# Nanobody substitutions against a helix-turn-helix protein

This site posed a mixed chemical problem: an exposed tryptophan and several aliphatic side chains lay among arginines and acidic residues. A binder had to cover the nonpolar surface while leaving nearby charges with partners or access to water. The target was a helix-turn-helix domain-containing protein from Hyphomicrobiales, possibly one domain of it. All structures and binding outcomes here were computed, and none was measured.

Target sequence: MKPVPMLPDEIIRIKEAAFRAGVCVRTIRRWNQVHAIGRQSGAGAPLQISAIALEMVMEGDIAALERLRLNDRMHPDVRRYIDRVGVPL

Starting nanobody: QVQLQESGGGLVQPGGSLRLSCAASGSTSSINVMGWYRQVPGKERELVATITNRGIPNFADSARGRFTISRGNAKNTVYLQMNNLKPEDTAVYYCWSMILNENMEQTWGQGTQVTVSS

Predicted starting complex, target first:
């Protein structure tokens, strides 16, 4: 599964993702294993997580997540999460 | 553990309607999203519709505008109202749920056959 595409303003680190979701870091790692909401540039690099994808996972909106994976950011089903997070389109 | 039980499938003529029901039992307070997938023999299961605990629906493009999804009062039941049915809607329809927790476990019903034919 390809990682979701991300713009710089929506990238968060795993501790921030855990804080926003109200779960432990291990849970964020499992969510990433299932849905590929994060990426790493190489071994030892910090995991970069899409705040938009995180909101979709927290809502359980798997269909919106797959639209985001295809970079369909203008679709209303994706835009509601971009607006919720408060980052540029 | 979550168990899902579908009902409401059957034979219907083109243009007709069916309402599928799915009742969840067991550890249902941990369910975060419920919905429906369908499968035509020889093809992969495909998403039809989902609805989250907050009532946010999502639909495959093939279902949008013809199908609606809703939850029952206790939120342990999900309904798929299928209108203007077409022969290409013929498939086994599976109730599906996902727990938003550490393991993100999915649960599937046994499936109910929907056949659209004259």
């Amino acid at each position: 599964m390809k990682p979701v595409p991300m713009l710089p303003d929506e990238i968060i680190r795993i501790k921030e993702a855990a804080f926003r979701a109200g779960v432990c870091v291990r849970t964020i790692r499992r969510w990433n294993q299932v849905h590929a909401i994060g990426r790493q540039s190489g071994a030892g690099a910090p995991l970069q997580i899409s705040a938009i994808a995180l909101e979709m996972v927290m809502e359980g909106d798997i269909a919106a997540l797959e639209r985001l994976r295809l970079n369909d950011r203008m679709h209303p089903d994706v835009r509601r999460y971009i607006d919720r997070v408060g980052v540029p389109l | 553990q979550v168990q899902l039980q579908e009902s409401g499938g059957g034979l219907v003529q083109p243009g007709g309607s069916l309402r599928l029901s799915c009742a969840a039992s067991g550890s249902t307070s941990s369910i975060n999203v419920m919905g429906w997938y369908r499968q035509v023999p020889g093809k992969e299961r495909e998403l039809v519709a989902t609805i989250t605990n907050r009532g946010i629906p999502n639909f495959a493009d093939s279902a949008r505008g013809r199908f609606t999804i809703s939850r029952g009062n206790a939120k342990n039941t999900v309904y798929l109202q299928m209108n203007n049915l077409k022969p290409e809607d013929t498939a086994v329809y599976y109730c599906w749920s996902m727990i938003l927790n550490e393991n993100m476990e999915q649960t599937w019903g046994q499936g109910t056959q929907v056949t659209v034919s004259s």

Numbering is sequential along each chain, without antibody-specific conventions. In the starting model, the binder's CDR3 lay against the target's Arg26, Arg30, Trp31, Val57 and Met58, while CDR2 met the target's Glu59 and Asp61. Each step applied substitutions to the running best.

## Step 1: L100F

Carrying L100F, the binder was predicted to be much weaker than the running best. Its Leu100, in CDR3, had packed against the target's Trp31, Val57 and Met58. The variant could not be placed reliably, and the rigid phenyl ring may have been too bulky for this patch.

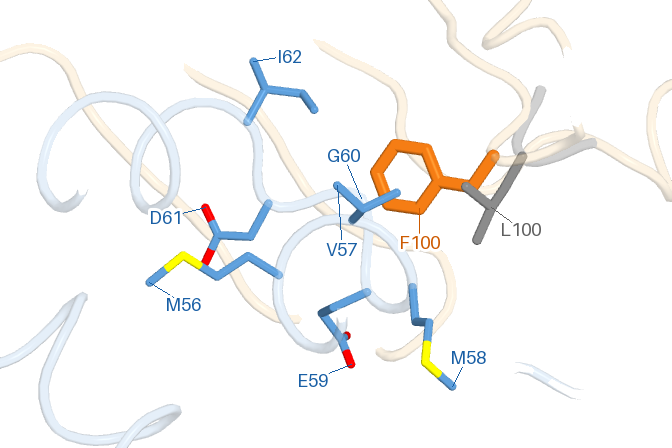
L100F, overlaid on the earlier pose near target Val57 and Met58, with the old side chain gray, the new one orange and target residues blue. Here and below, any dashes link polar atoms that lie close in one sampled model; the text goes by what most predictions agree on, which may be fewer bonds.

## Step 2: V33N+T52E+N58D

The V33N+T52E+N58D variant was predicted to bind less avidly than the running best. The binder's Val33, in CDR1, had rested on target Gly60, while Thr52 and Asn58, in CDR2, had hydrogen-bonded to target Glu59 and Asp61, respectively. No dependable pose emerged. New carboxylates facing these acids plausibly caused repulsion, though no substitution was isolated.

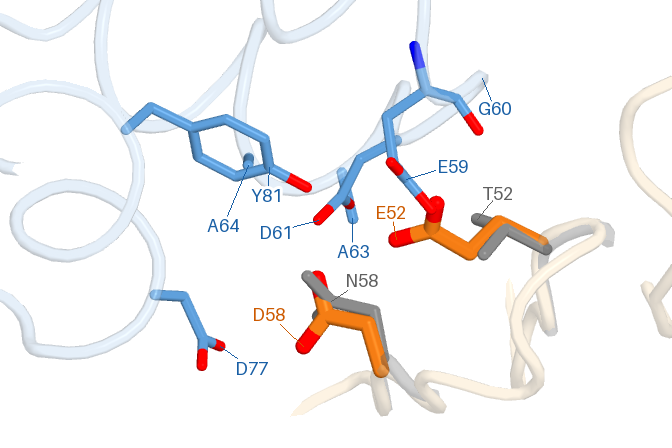
T52E and N58D, overlaid on the earlier pose near target Glu59 and Asp61.

## Step 3: R54G+N58D+L100S

Taken together, R54G+N58D+L100S appeared to disfavor predicted binding strongly. The set removed the salt bridge from CDR2's Arg54 to target Glu59, put an acid near target Asp61 and stripped away Leu100's nonpolar bulk. Any of these could have mattered, and the model gave no reliable placement.

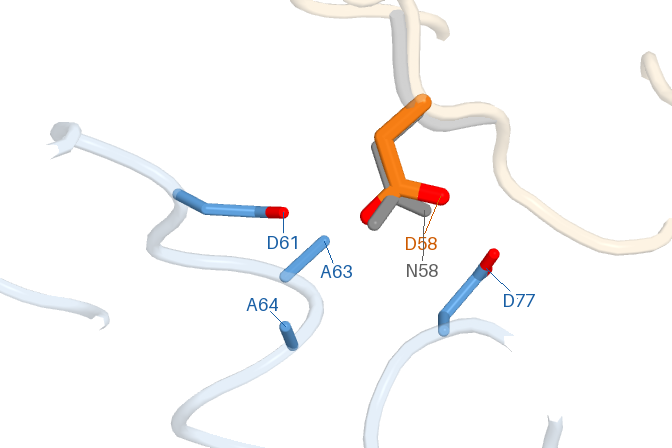
N58D, overlaid on the earlier pose near target Asp61 and Ala63.

## Step 4: I56T

With I56T, the binder was no different in modelled strength from the running best. In CDR2, Ile56 had packed on target Glu59. Threonine hydrogen-bonded to that residue instead and touched target Arg80, which also gained a backbone hydrogen bond with binder Pro57. The polar gains may only have offset the lost packing, and Ile56 stayed.

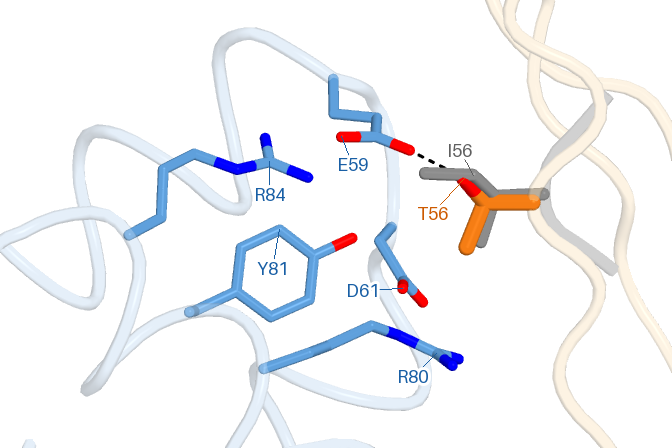
I56T beside target Glu59 and Arg80.

## Step 5: W96Y

The W96Y variant was expected to bind far less avidly than the running best. The binder's Trp96, at the base of CDR3, had only grazed target Ile62, and the variant had no trustworthy pose. So slight a contact did not explain the loss; the indole may have supported the loop's shape.

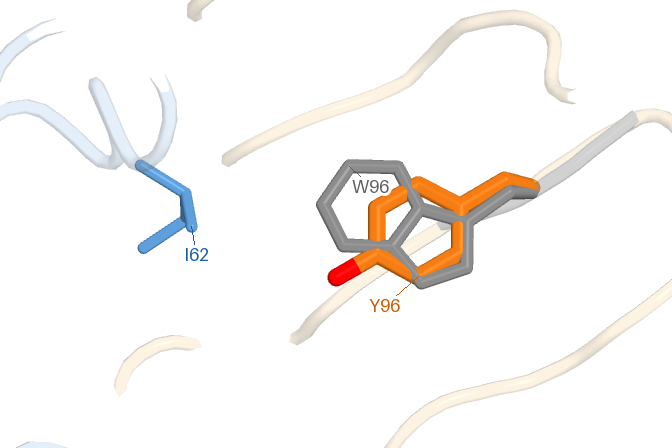
W96Y, overlaid on the earlier pose near target Ile62.

## Step 6: L100V+N101D+N103Y

As a set, L100V+N101D+N103Y appeared to favor predicted binding and became the running best. Val100 kept contact with target Trp31 and Met58 but lost Val57. Asp101 retained the backbone hydrogen bond to Trp31, and Tyr103 packed on target Arg30, to which the asparagine had hydrogen-bonded. The binder's Trp96 and Met98 gained packing on target Ile62 and Gly60, respectively. CDR3 may have seated better overall, but no single substitution could be credited.

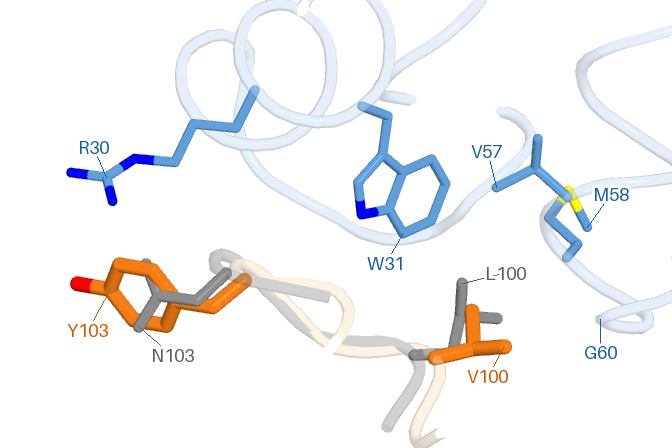
L100V and N103Y near target Arg30, Trp31 and Met58.

## Step 7: M98R

Carrying M98R, the binder was computed to be far weaker than the running best. Met98, in CDR3, had lain against the target's Gly60 and Ile62, and the variant could not be positioned with confidence. Burying a charged guanidinium against that nonpolar surface would be expected to carry a steep desolvation cost.

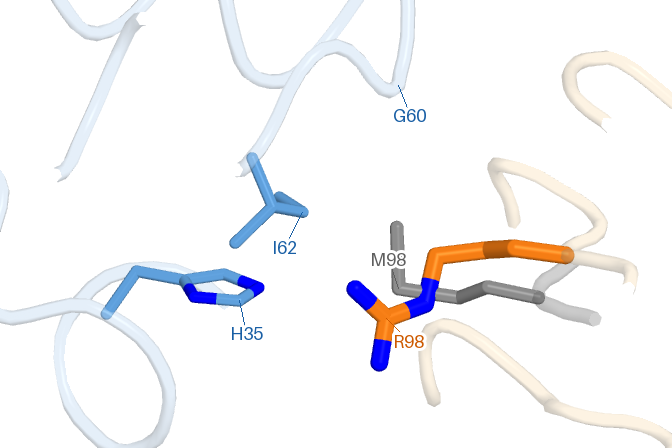
M98R near target His35, Gly60 and Ile62.

## Step 8: R54K

The R54K variant was expected to bind less avidly than the running best. Lysine kept the salt bridge to target Glu59 and avoided arginine's close approach to the like-charged target Arg84. However, it no longer packed on Glu59, and binder Glu102 lost contact with target Arg30. Arginine's broad, flat end apparently offered something beyond charge.

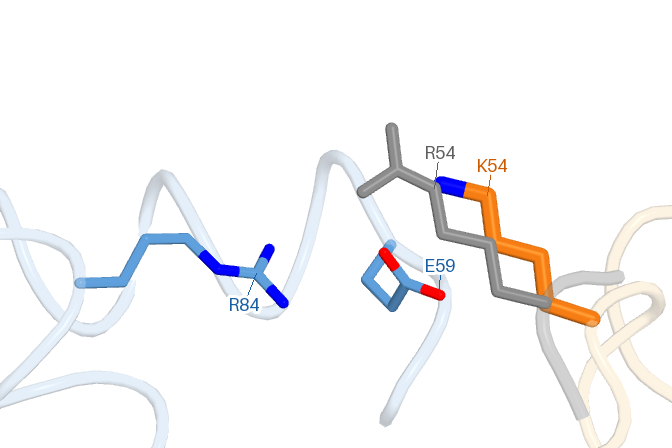
R54K beside target Glu59 and Arg84.

## Step 9: M104L

On its own, M104L appeared to favor predicted binding, and it was carried forward. Met104, in CDR3, had packed on the target's Trp31, His35 and Val57. Leucine kept Trp31 and Val57 and exchanged His35 for Val34. Its compact shape, branched away from the backbone, may have fitted this hydrophobic patch more snugly.

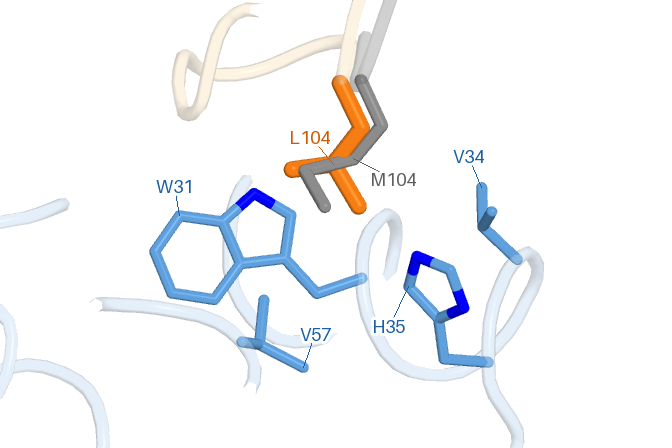
M104L among target Trp31, Val34, His35 and Val57.

## Step 10: Y103H

With Y103H, the binder was predicted to be about as strong as the running best. By now its Tyr103 only brushed target Arg30, and histidine did the same, suggesting that the choice of ring mattered little. Tyr103 was retained.

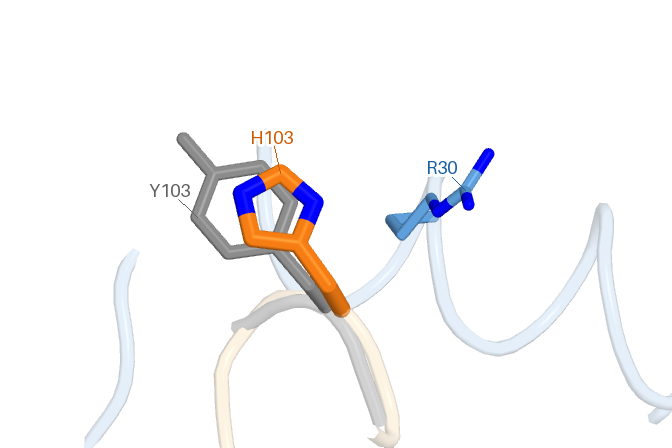
Y103H beside target Arg30.

## Step 11: V100L

The V100L variant was expected to bind about as well as the running best. Both side chains packed on target Trp31 and Met58, and Val100 stayed. This reversion hinted that valine alone had not driven the gain in step 6, although position 104 had changed since.

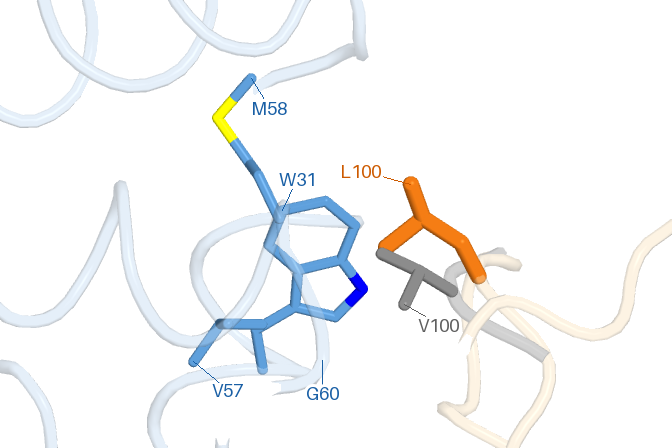
V100L near target Trp31, Val57 and Met58.

## Step 12: E102Y

By itself, E102Y appeared to favor predicted binding and gave a new running best. Glu102, in CDR3, had formed a salt bridge with target Arg26 and touched Thr27. Tyrosine gave up the bridge but packed on Arg26, Thr27 and Arg30, while binder Tyr103 gained a backbone hydrogen bond to Arg30. Aromatic rings can lie favorably along arginines, which may have outweighed an ion pair weakened by water.

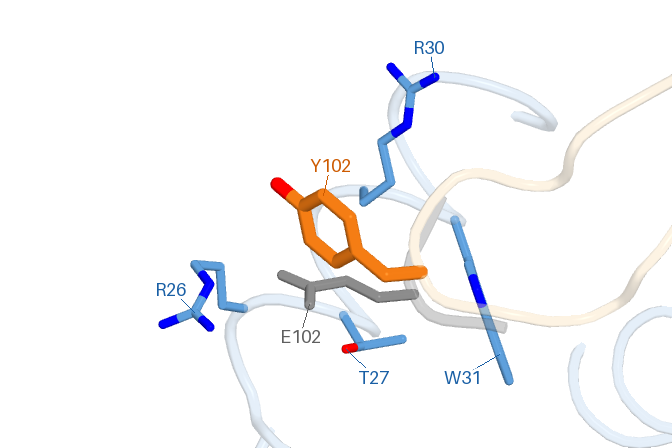
E102Y beside target Arg26, Thr27 and Arg30.

## Step 13: N58S

Carrying N58S, the binder was modelled as stronger than the running best, which it replaced. Serine kept the hydrogen bond to target Asp61 and shed asparagine's packing on target Ala63 and Asp77. Binder Pro57 gained a backbone hydrogen bond to target Arg80, and the framework's Arg64 no longer lay close to target Arg67. The smaller donor may have let CDR2 settle more comfortably.

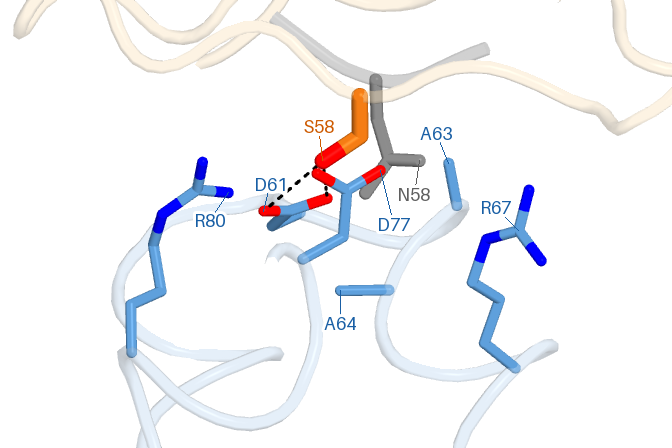
N58S near target Asp61, Ala63, Asp77 and Arg80.

## Step 14: V100L

In this background, the V100L variant was predicted to bind less avidly than the running best. Both residues packed on target Trp31, Val57 and Met58. Binder Ser58 gained a hydrogen bond to target Arg80, but Tyr103 lost its backbone bond to target Arg30. That bond had appeared only after step 11, which might explain why leucine was tolerated then.

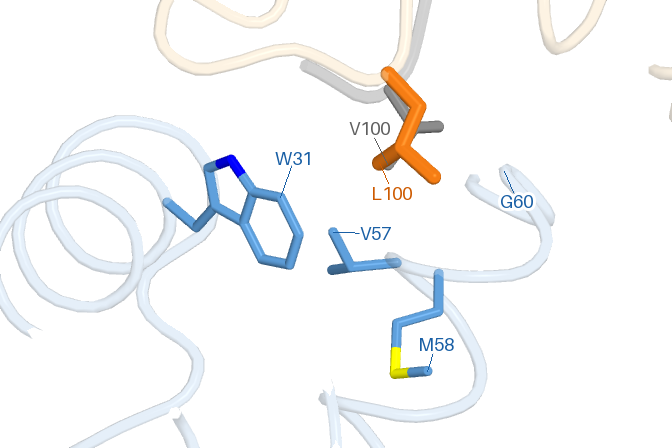
V100L among target Trp31, Val57, Met58 and Gly60.

## Step 15: T52A

Taken alone, T52A appeared to disfavor predicted binding heavily. The binder's Thr52 had hydrogen-bonded to target Glu59 and packed on both Glu59 and Asp61. Alanine scarcely reached Glu59, and binder Ile56 also lost its contact there. Threonine's hydroxyl and methyl groups probably helped anchor CDR2 on this acidic stretch.

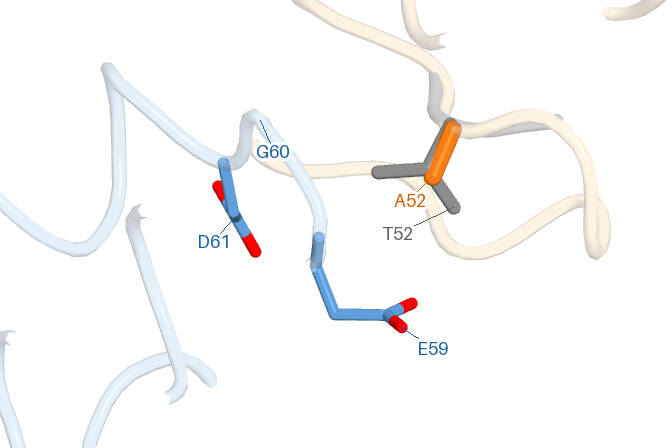
T52A beside target Glu59, Gly60 and Asp61.

## Step 16: V33Y+P57A+D101F

With V33Y+P57A+D101F, the binder was expected to be much weaker than the running best. Val33 had touched target Gly60, while Pro57 and Asp101 had made backbone hydrogen bonds to target Arg80 and Trp31, respectively. No credible pose was obtained. Crowding by the rings or altered loop geometry were both possible, and the effects could not be separated.

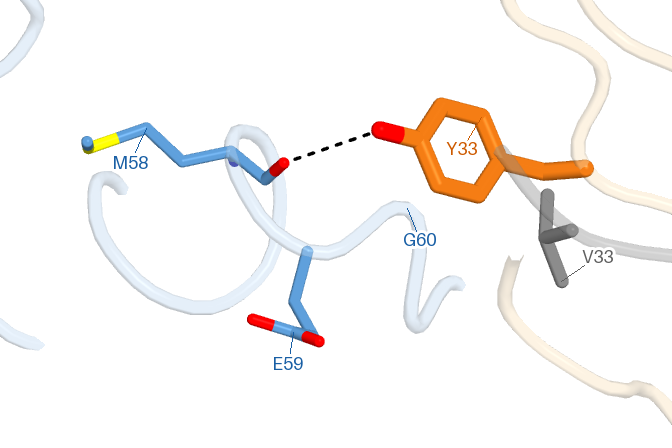
V33Y near target Met58, Glu59 and Gly60.

## Step 17: L104I

The L104I variant was predicted to bind less avidly than the running best. Isoleucine kept the binder's contacts with target Trp31 and Val34 and added His35, so lost contacts did not explain the result. Branching next to the backbone may have suited the loop less well.

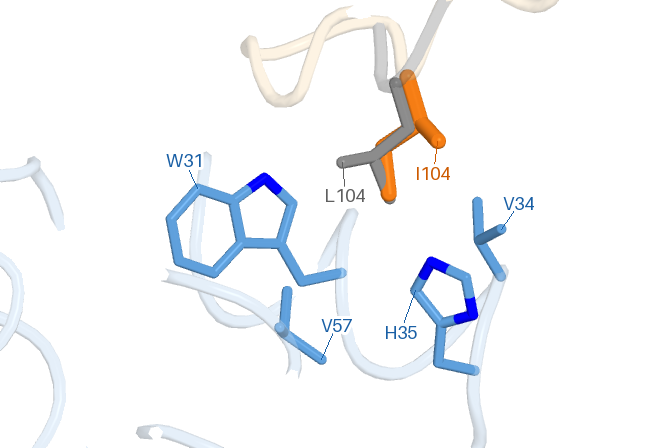
L104I among target Trp31, Val34 and His35.

## Step 18: F59M

Taken on its own, F59M appeared neutral for predicted binding. This CDR2 position hydrogen-bonded to target Arg67 and Asp77 through its backbone, which methionine could do equally well. Binder Arg64 again approached target Arg67, without evident net cost. Phe59 stayed.

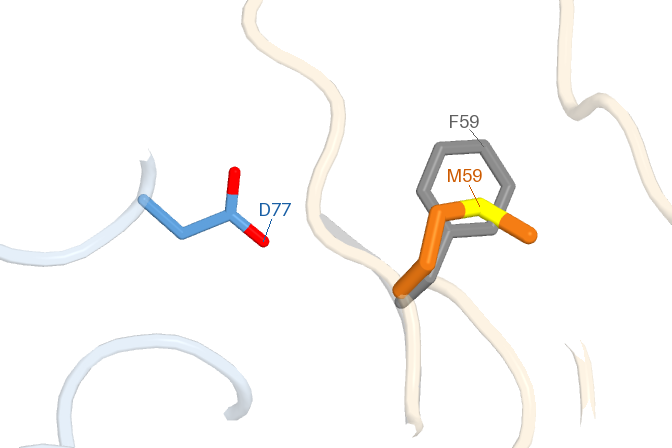
F59M beside target Asp77.

## Step 19: S58H+M98H+D101L

Carrying S58H+M98H+D101L, the binder was computed to be far weaker than the running best. Imidazoles replaced the small donor facing target Asp61 and the flexible chain on target Gly60 and Ile62, while leucine replaced the aspartate whose backbone bonded to target Trp31. The pose was too uncertain to read. Crowding or buried polarity may have contributed, but no substitution was isolated.

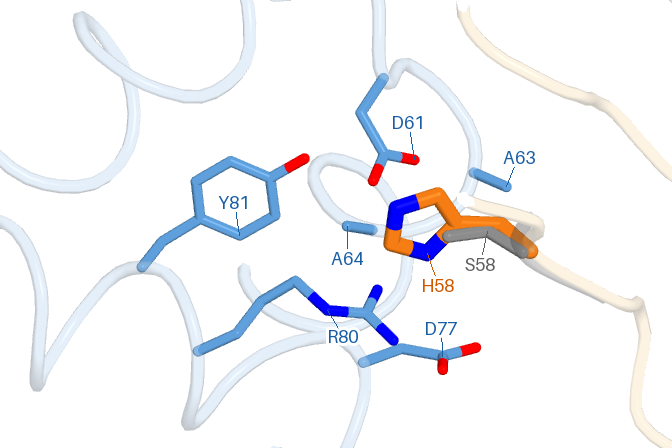
S58H, overlaid on the earlier pose near target Asp61, Asp77 and Arg80.

## The resulting design

The overall best was the design from step 13, carrying N58S+L100V+N101D+E102Y+N103Y+M104L. It was predicted to bind far better than the starting nanobody, with a confidently modelled interface.

Final sequence: QVQLQESGGGLVQPGGSLRLSCAASGSTSSINVMGWYRQVPGKERELVATITNRGIPSFADSARGRFTISRGNAKNTVYLQMNNLKPEDTAVYYCWSMIVDYYLEQTWGQGTQVTVSS

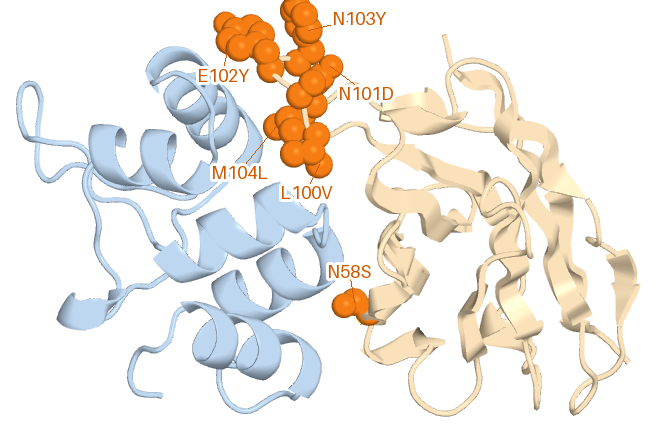
The whole final complex, with the target pale blue, the binder pale orange and side chains that differ from the start as orange spheres.

## What this target wants from a binder

On the target's nonpolar surface, the predictions favored moderately sized hydrophobic side chains in CDR3: Val100 against Trp31, Val57 and Met58, Leu104 against Trp31 and Val34, and Met98 against Gly60 and Ile62. They also favored keeping binder Trp96. Along the target's Arg26, Thr27 and Arg30, a tyrosine at binder position 102 was preferred to glutamate.

At the target's Glu59 and Asp61, the predictions favored hydrogen-bond donors in CDR2: the small hydroxyl side chains of Thr52 and Ser58, together with Arg54. Binder positions 57, 59, 101 and 103 bonded through their backbones, and 59 and 103 each tolerated the one replacement tried alone. The framework added Leu47 against target Ala63 and a salt bridge from binder Asp61 to target Arg67.

The predictions argued against phenylalanine at binder position 100, arginine at 98, tyrosine at 96, alanine at 52, lysine at 54 and isoleucine at 104. Leucine at 100 was disfavored in the final background. Acids facing the target's Glu59 and Asp61 also looked unpromising, although they were tried only in combinations.